Substitutions in a minibinder against a Streptomyces immunity protein

The target is an Immunity protein 35 domain-containing protein from Streptomyces.

Target sequence: MADGFIQWYREDVTTAVFAEQAEIFSEFGIKLIHPNRNAAVVLDIEGDDVLMSQEELGVLIGRRFATLTFNWWLTPDTNVIDTYEAVPVGRETQTLWLDGLCPDEVQRVESAVMAAATRLPVPTRAVIVDRRGISDPDAWDSVALWDGTGVPLLPDKVLAPDPIAERIRRSAPGLRKEDAGGGGLSLLVPRHDPAA

Starting binder: GIRITIKFAGEPGRRIELIVDLDDDGNITTITVTVDGKTYTFTYEELEDIANIPDLSDDEAEFIINDVRNIAELDPTERLALLTFINR

The predicted pose of the binder on its target:
């Protein structure tokens, strides 16, 4: 069972972009609408469910409130909590919590985020995968949100545009660029040293 | 009220805290902005004065002002999704 997260740094997320993201996630069997409740499930501060339509949640996303917490469903009983934050200057973060997922489910969520980052019409600044949960998700803000140089720990995977990926790689020499295809995005993975 | 923490450009870990208090009719009574440990309090009529807080950029002030305006326009279901209660 996983205890990690995917930290997704974005720009210019709108109601329409969110709807397109939900369609891409659905291609991977990851649903915004809970199949038995026929609604998106948003969490209040007490952790209690607030049910709303996809359209209602999309409006809240488009208004750019600083924080929303809601669910993506792999099954009626298997979920990913998404902590969505809009920030000044048109940037956004999402922490997708992988707690309780099996390896195949983790891979499916990773694949959905990577597909969305590649296919959506607005920029992704970084996708940080930490399957072990050994870093603080917010510690990545310096390098990915604010264009600093701080890399908290060695992640399992980074997908980012070439300038941001190079800045991360320079601050984390344990990462190597993998040959992952174009579009101006680079994939960084941990090095495998030959046996010494 | 509604409690929002906003990530802030600059030093790591620097945050803006926004607390919006509502009366029983759903009208905003008090807006509290905390920047670098200093607290500033406004009524809704004083909303534009948030731009006068030292140490806020124009973009940060506009973000906060727009957040408060959007909260004022929410219906009750949307407000439930954003409510932050300080339990004591």
């Amino acid at each position: 069972m996983a205890d990690g997260f995917i930290q997704w740094y974005r720009e210019d997320v709108t109601t329409a972009v969110f709807a397109e993201q939900a369609e891409i996630f659905s291609e991977f069997g990851i649903k915004l609408i809970h199949p038995n409740r026929n609604a998106a499930v948003v969490l209040d501060i007490e952790g209690d469910d607030v049910l709303m339509s996809q359209e209602e949640l999309g409006v809240l996303i488009g208004r750019r409130f600083a924080t929303l917490t809601f669910n993506w469903w792999l099954t009626p009983d298997t979920n990913v909590i998404d902590t969505y934050e809009a920030v000044p200057v048109g940037r956004e973060t999402q922490t997708l919590w992988l707690d309780g997922l099996c390896p195949d489910e983790v891979q499916r969520v990773e694949s959905a985020v990577m597909a969305a980052a590649t296919r959506l019409p607005v920029p992704t600044r970084a996708v940080i995968v930490d399957r072990r949960g050994i870093s603080d998700p917010d510690a990545w803000d310096s390098v990915a949100l604010w264009d600093g140089t701080g890399v908290p720990l060695l992640p399992d995977k980074v997908l980012a545009p070439d300038p941001i990926a190079e800045r991360i790689r320079r601050s984390a020499p344990g990462l190597r660029k993998e040959d992952a295809g174009g579009g101006g995005l680079s994939l960084l993975v941990p090095r495998h040293d030959p046996a010494a | 009220g509604i409690r929002i923490t906003i990530k802030f450009a600059g030093e790591p870990g620097r945050r803006i805290e926004l607390i919006v208090d509502l009366d029983d009719d759903g009208n905003i009574t008090t807006i509290t902005v905390t920047v670098d440990g200093k607290t500033y309090t406004f009524t809704y009529e004083e909303l534009e004065d948030i731009a006068n807080i030292p140490d806020l950029s124009d973009d940060e002030a506009e973000f906060i002002i727009n957040d408060v305006r959007n909260i004022a326009e929410l219906d009750p279901t949307e407000r439930l999704a954003l409510l932050t209660f300080i339990n004591r």

Structures and outcomes alike are computed rather than measured, with the effect of each substitution inferred from the predicted interface.

1. The first candidate changes the binder from I to W at position 6, K to N at position 7 and F to Y at position 63, and the prediction is a probable loss in affinity. In the starting binder, I6 on the first strand rests against target P88, K7 forms salt bridges with target E85, D138 and D141, and F63 on the second helix covers target A66, A86, V87 and P88. The candidate cannot be placed reliably, so its contacts are unknown and no single substitution can be blamed. The starting binder remains the incumbent.

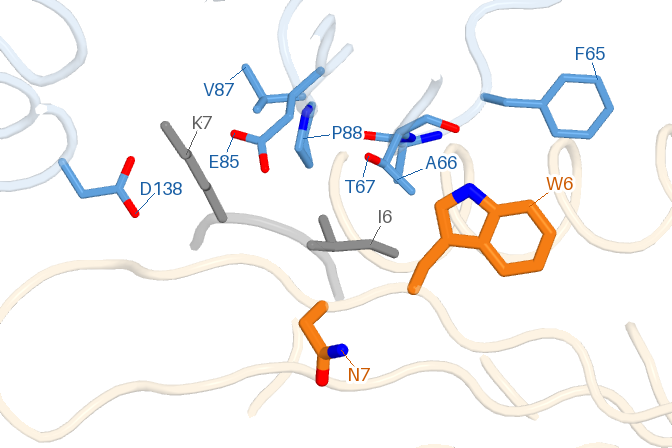
K to N at position 7 and I to W at position 6 are laid onto the earlier pose near target E85, P88 and D138, with old side chains gray, new ones orange and target residues blue. The close-ups each come from a single predicted structure, whose polar contacts are dashed; the text goes by what most predictions agree on, which may be fewer bonds.

2. With L to D at position 74, L to W at position 80 and N to H at position 87, predicted binding comes out about equal to the incumbent's. Binder D74 gives up the leucine's packing against target R63 and F65, while W80 on the third helix meets target M52 and L60 instead of V50. Position 87 has no lasting contact either way. The binder shifts, trading contacts elsewhere in ways that may cancel, and the substitutions are not kept.

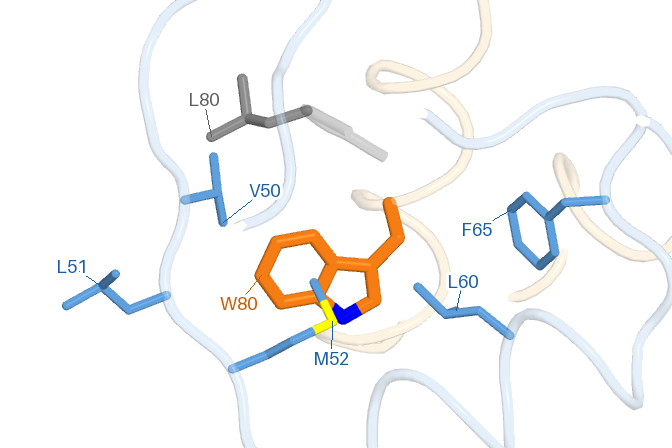
L to W at position 80 is shown near target V50, M52 and L60, with the old binder laid onto the new pose.

3. D to L at position 67, together with L to E at position 83, is expected to weaken binding. In the incumbent, helical D67 only grazes target R64, F65 and A66, and loop residue L83 brushes target I45. These light contacts do not explain the loss, and the candidate has no dependable pose. The incumbent stands.

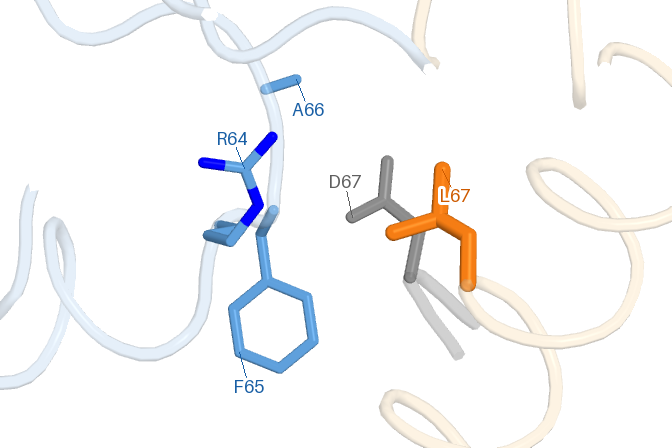
D to L at position 67 is shown beside target R64, F65 and A66.

4. For K to R at position 7, computed affinity stays roughly level. The charge is conserved, yet binder R7 loses the lysine's salt bridges and merely skims target T67 and E85. The pose shifts, and binder A9 and G10 gain backbone hydrogen bonds to target E85 and W146 respectively, which may compensate. K7 is retained.

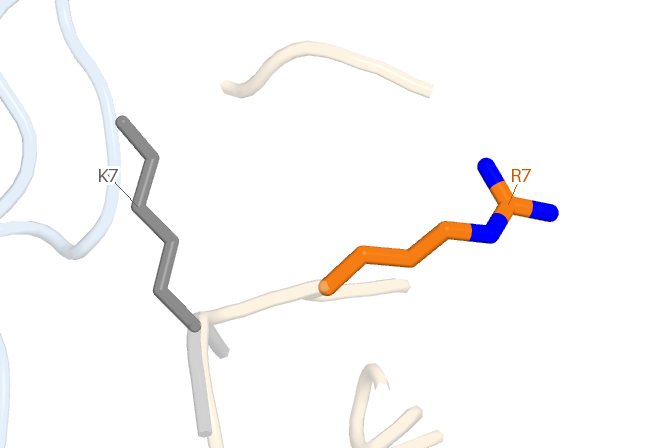
K to R at position 7 is shown with the old binder laid onto the new pose.

5. Relative to the incumbent, F to L at position 63 makes the modelled interaction weaker. The binder's phenylalanine spans target A66, A86, V87 and P88, whereas the leucine candidate has no trustworthy placement. Hydrophobicity alone seems insufficient, perhaps because a broad, flat ring covers these small side chains and the proline better than a branched chain can. F63 stays.

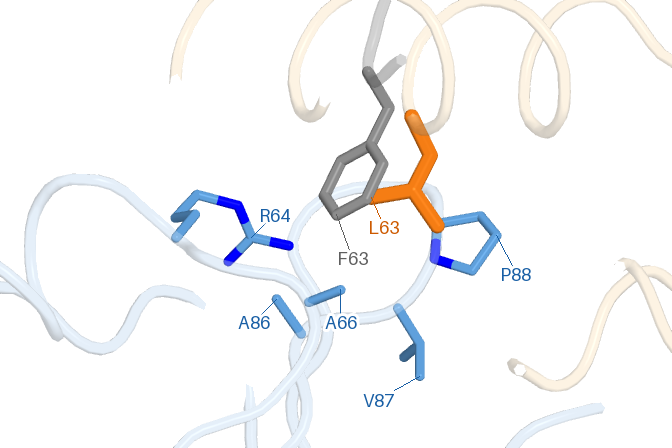
F to L at position 63 is shown against target A66, A86, V87 and P88.

6. The prediction for F to W at position 8 is a probable loss in affinity. Binder F8, on the first strand, makes only glancing contact with target W146, and the position of W8 is uncertain. The larger ring may crowd the approach to the target. The incumbent is unchanged.

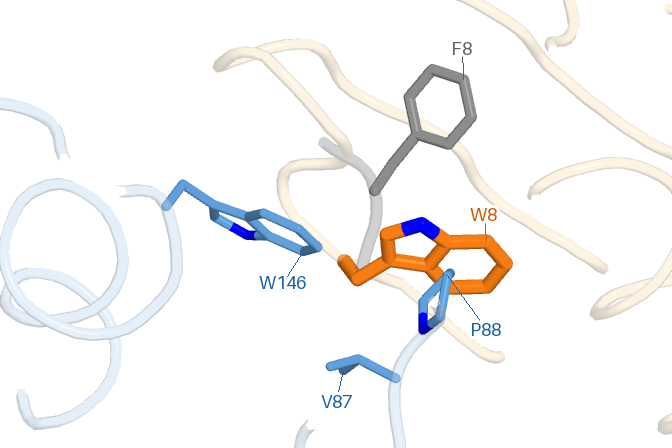
F to W at position 8 is shown near target V87, P88 and W146.

7. With F to G at position 8 and L to V at position 82, predicted binding comes out stronger than the incumbent's. Binder G8 replaces a marginal contact with a backbone hydrogen bond to target W146, while V82 loses the leucine's packing on target F65. Removing the ring may let the backbone approach, consistent with the tryptophan result, although neither substitution is isolated. Both are carried forward.

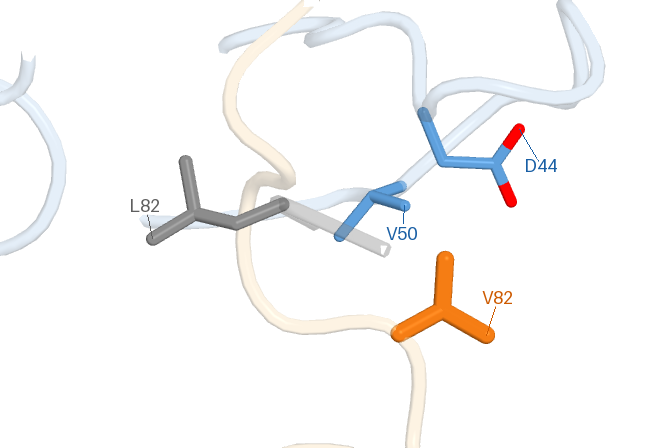
L to V at position 82 is shown near target D44 and V50, with the old binder laid onto the new pose.

8. G to P at position 13 is expected to strengthen binding. The binder's loop glycine scarcely reaches target W146, whereas proline lies against target D141, S142 and W146. Its ring adds nonpolar surface and restricts the backbone, either of which could help. Binder D67 also gains a hydrogen bond to the backbone of target A66. This candidate becomes the incumbent.

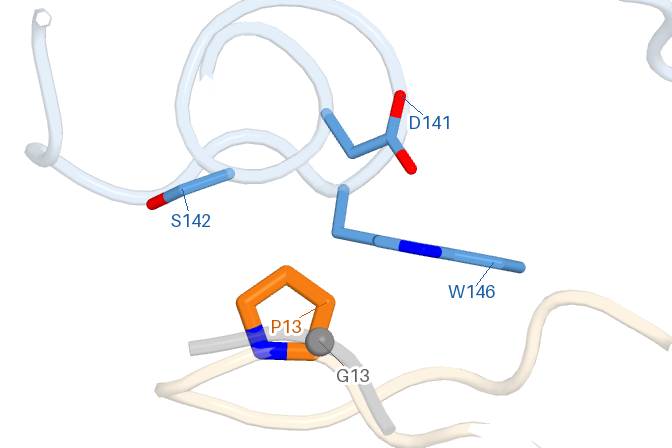
G to P at position 13 is shown beside target D141, S142 and W146.

9. For F to Q at position 85, computed affinity stays about level. This binder loop residue exchanges a faint contact with target T69 for packing on target T67. An aromatic ring appears dispensable in this background, but the incumbent keeps F85.

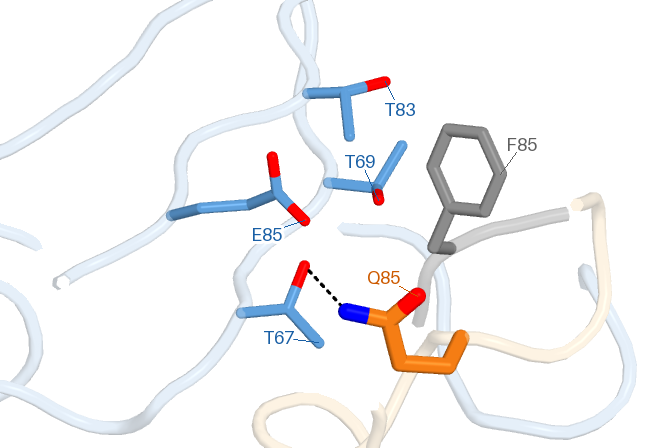
F to Q at position 85 is shown near target T67 and T69.

10. Relative to the incumbent, E to K at position 78 makes the modelled interaction stronger. Binder E78, on the third helix, has no persistent partner, whereas K78 forms a salt bridge with target E56, so the charge reversal plausibly suits this acidic neighbour. Distant contacts also change: binder E11 engages target S142, W146 and G148, while binder I6 leaves target P88 and binder G8 loses its hydrogen bond. K78 is adopted.

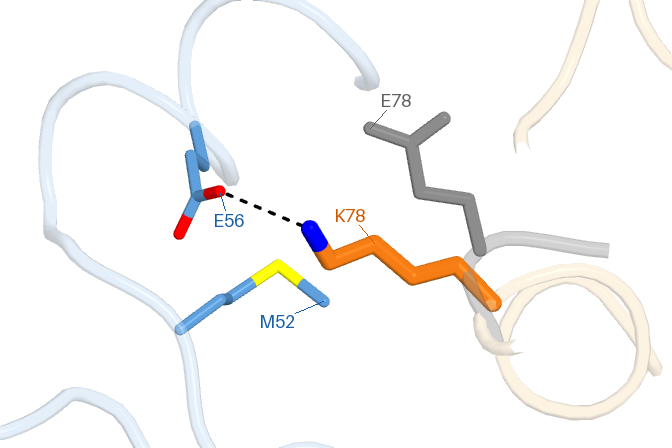
E to K at position 78 is shown near target M52 and E56.

11. The prediction for T to S at position 5, L to R at position 80 and L to S at position 83 is a probable gain in affinity. In the incumbent, L80 lies against target D44 and shares a backbone hydrogen bond with target I45. R80 instead forms salt bridges with target D44 and E46. Binder position 5 still grazes target E85, and position 83 still rests on target I45. Charge pairing is the most evident explanation, but it is not isolated, and contacts also change elsewhere, with binder I6 returning to target P88. All three substitutions are kept.

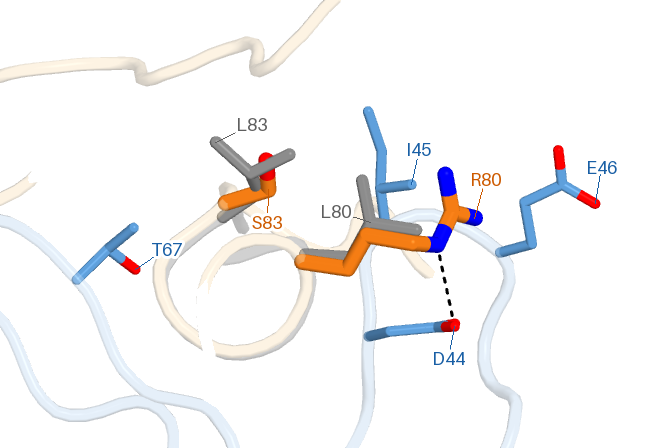
L to R at position 80 and L to S at position 83 are shown by target D44, I45 and E46.

12. With K to R at position 7, F to D at position 63 and N to I at position 70, predicted binding comes out far weaker than the incumbent's. Binder R7 preserves the salt bridges here, though it packs less extensively. D63 hardly reaches target P88 and abandons the rest of that patch, while I70 retains contact with target F65 but loses the asparagine's hydrogen bonding to target R63. A carboxylate facing a nonpolar surface is a likely cost, although the other changes may contribute. None is kept.

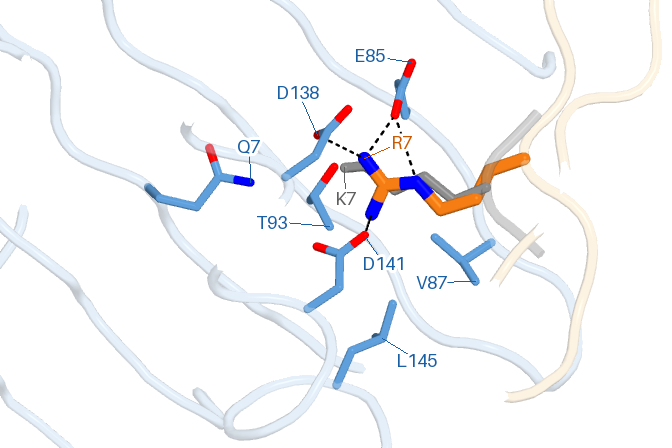
K to R at position 7 is shown among target E85, V87, D138 and D141.

13. F to W at position 85 is expected to leave binding essentially unchanged. Binder F85 now lies against target L43, E46, G47 and T69, and tryptophan covers much the same surface, exchanging target E46 for I81. As with glutamine earlier, the position seems tolerant. F85 remains.

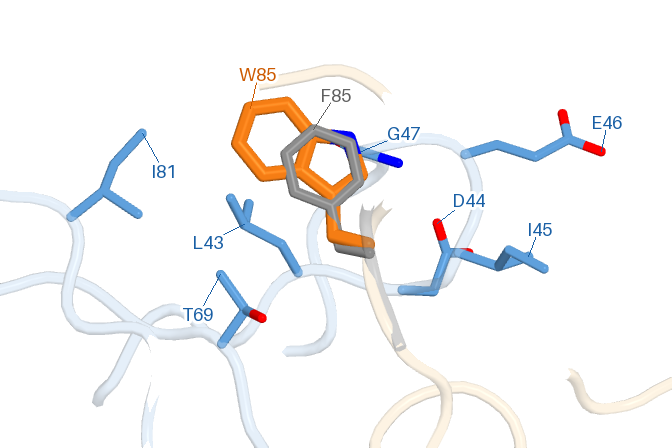
F to W at position 85 is shown near target L43, G47, T69 and I81.

14. For S to Y at position 5, computed affinity stays roughly level. Either binder side chain only brushes target E85, suggesting that the added ring finds little to cover. Binder I4 gains packing on target T67 without evident benefit, and S5 is retained.

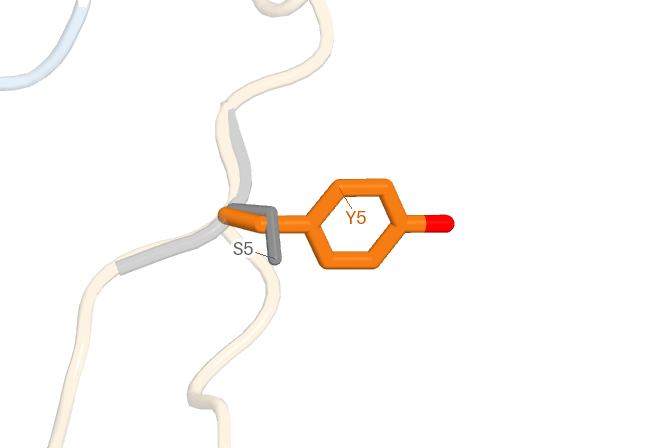
S to Y at position 5 is shown in close-up.

15. Relative to the incumbent, K to S at position 78 with R to G at position 79 makes the modelled interaction weaker. By this stage binder K78 lies against target M52 rather than pairing with target E56, and serine loses that contact. Position 79 has no regular partner before or after, but glycine could destabilise the third helix. Binder D67 also loses its hydrogen bond to target A66. These effects cannot be separated, and the incumbent stands.

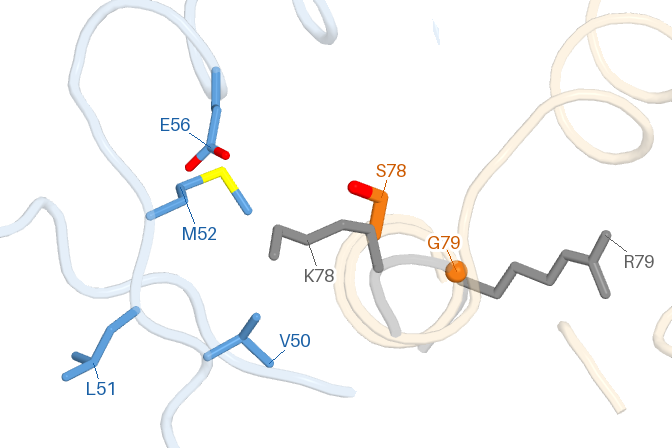
K to S at position 78 and R to G at position 79 are shown near target V50, M52 and E56.

16. The prediction for I to L at position 6 with F to D at position 63 is a probable large loss in affinity. Binder L6 keeps target A66 but releases target P88, while D63 retains only target P88 from the phenylalanine's patch. Binder K7 and P13 also lose some packing. Every candidate replacing F63 fares worse, which points to the missing ring without clearing L6. Neither substitution is kept.

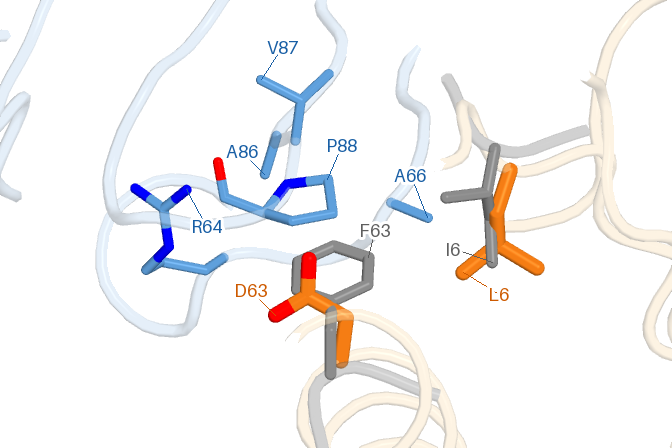
F to D at position 63 and I to L at position 6 are shown against target A66, A86, V87 and P88.

The best design overall is candidate 11, predicted to bind far better than the start. It carries G8 and V82 from candidate 7, P13 from candidate 8, K78 from candidate 10, and its own S5, R80 and S83.

Final binder: GIRISIKGAGEPPRRIELIVDLDDDGNITTITVTVDGKTYTFTYEELEDIANIPDLSDDEAEFIINDVRNIAELDPTKRRAVSTFINR

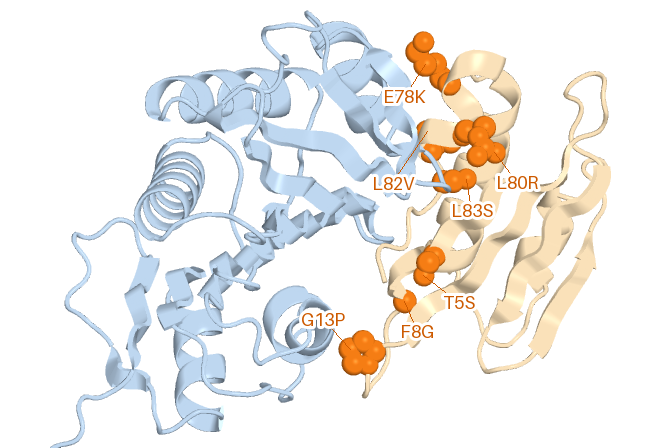
The final complex shows the target in pale blue and the binder in pale orange, with side chains that differ from the start as orange spheres.

Against this target, the predictions favor a nonpolar centre flanked by complementary charges. Binder F63 covers target A66 and A86 through P88, assisted by binder I6. The binder's aliphatic I71, L74 and, in the final model, V82 gather on target F65, while binder N70 hydrogen-bonds to target R63. Basic side chains suit the acidic patches: binder K7 and R15 at the cluster around target E85 and D138, binder R80 at target D44 and E46, and binder K78 near target M52 and E56. Beside target W146, the predictions favor proline at binder position 13 and, less certainly, glycine at position 8. Binder positions 5 and 85 accept larger rings without benefit. The changes to avoid are replacing F63, especially with aspartate, enlarging position 8 to tryptophan, pairing leucine at 67 with glutamate at 83, and pairing serine at 78 with glycine at 79.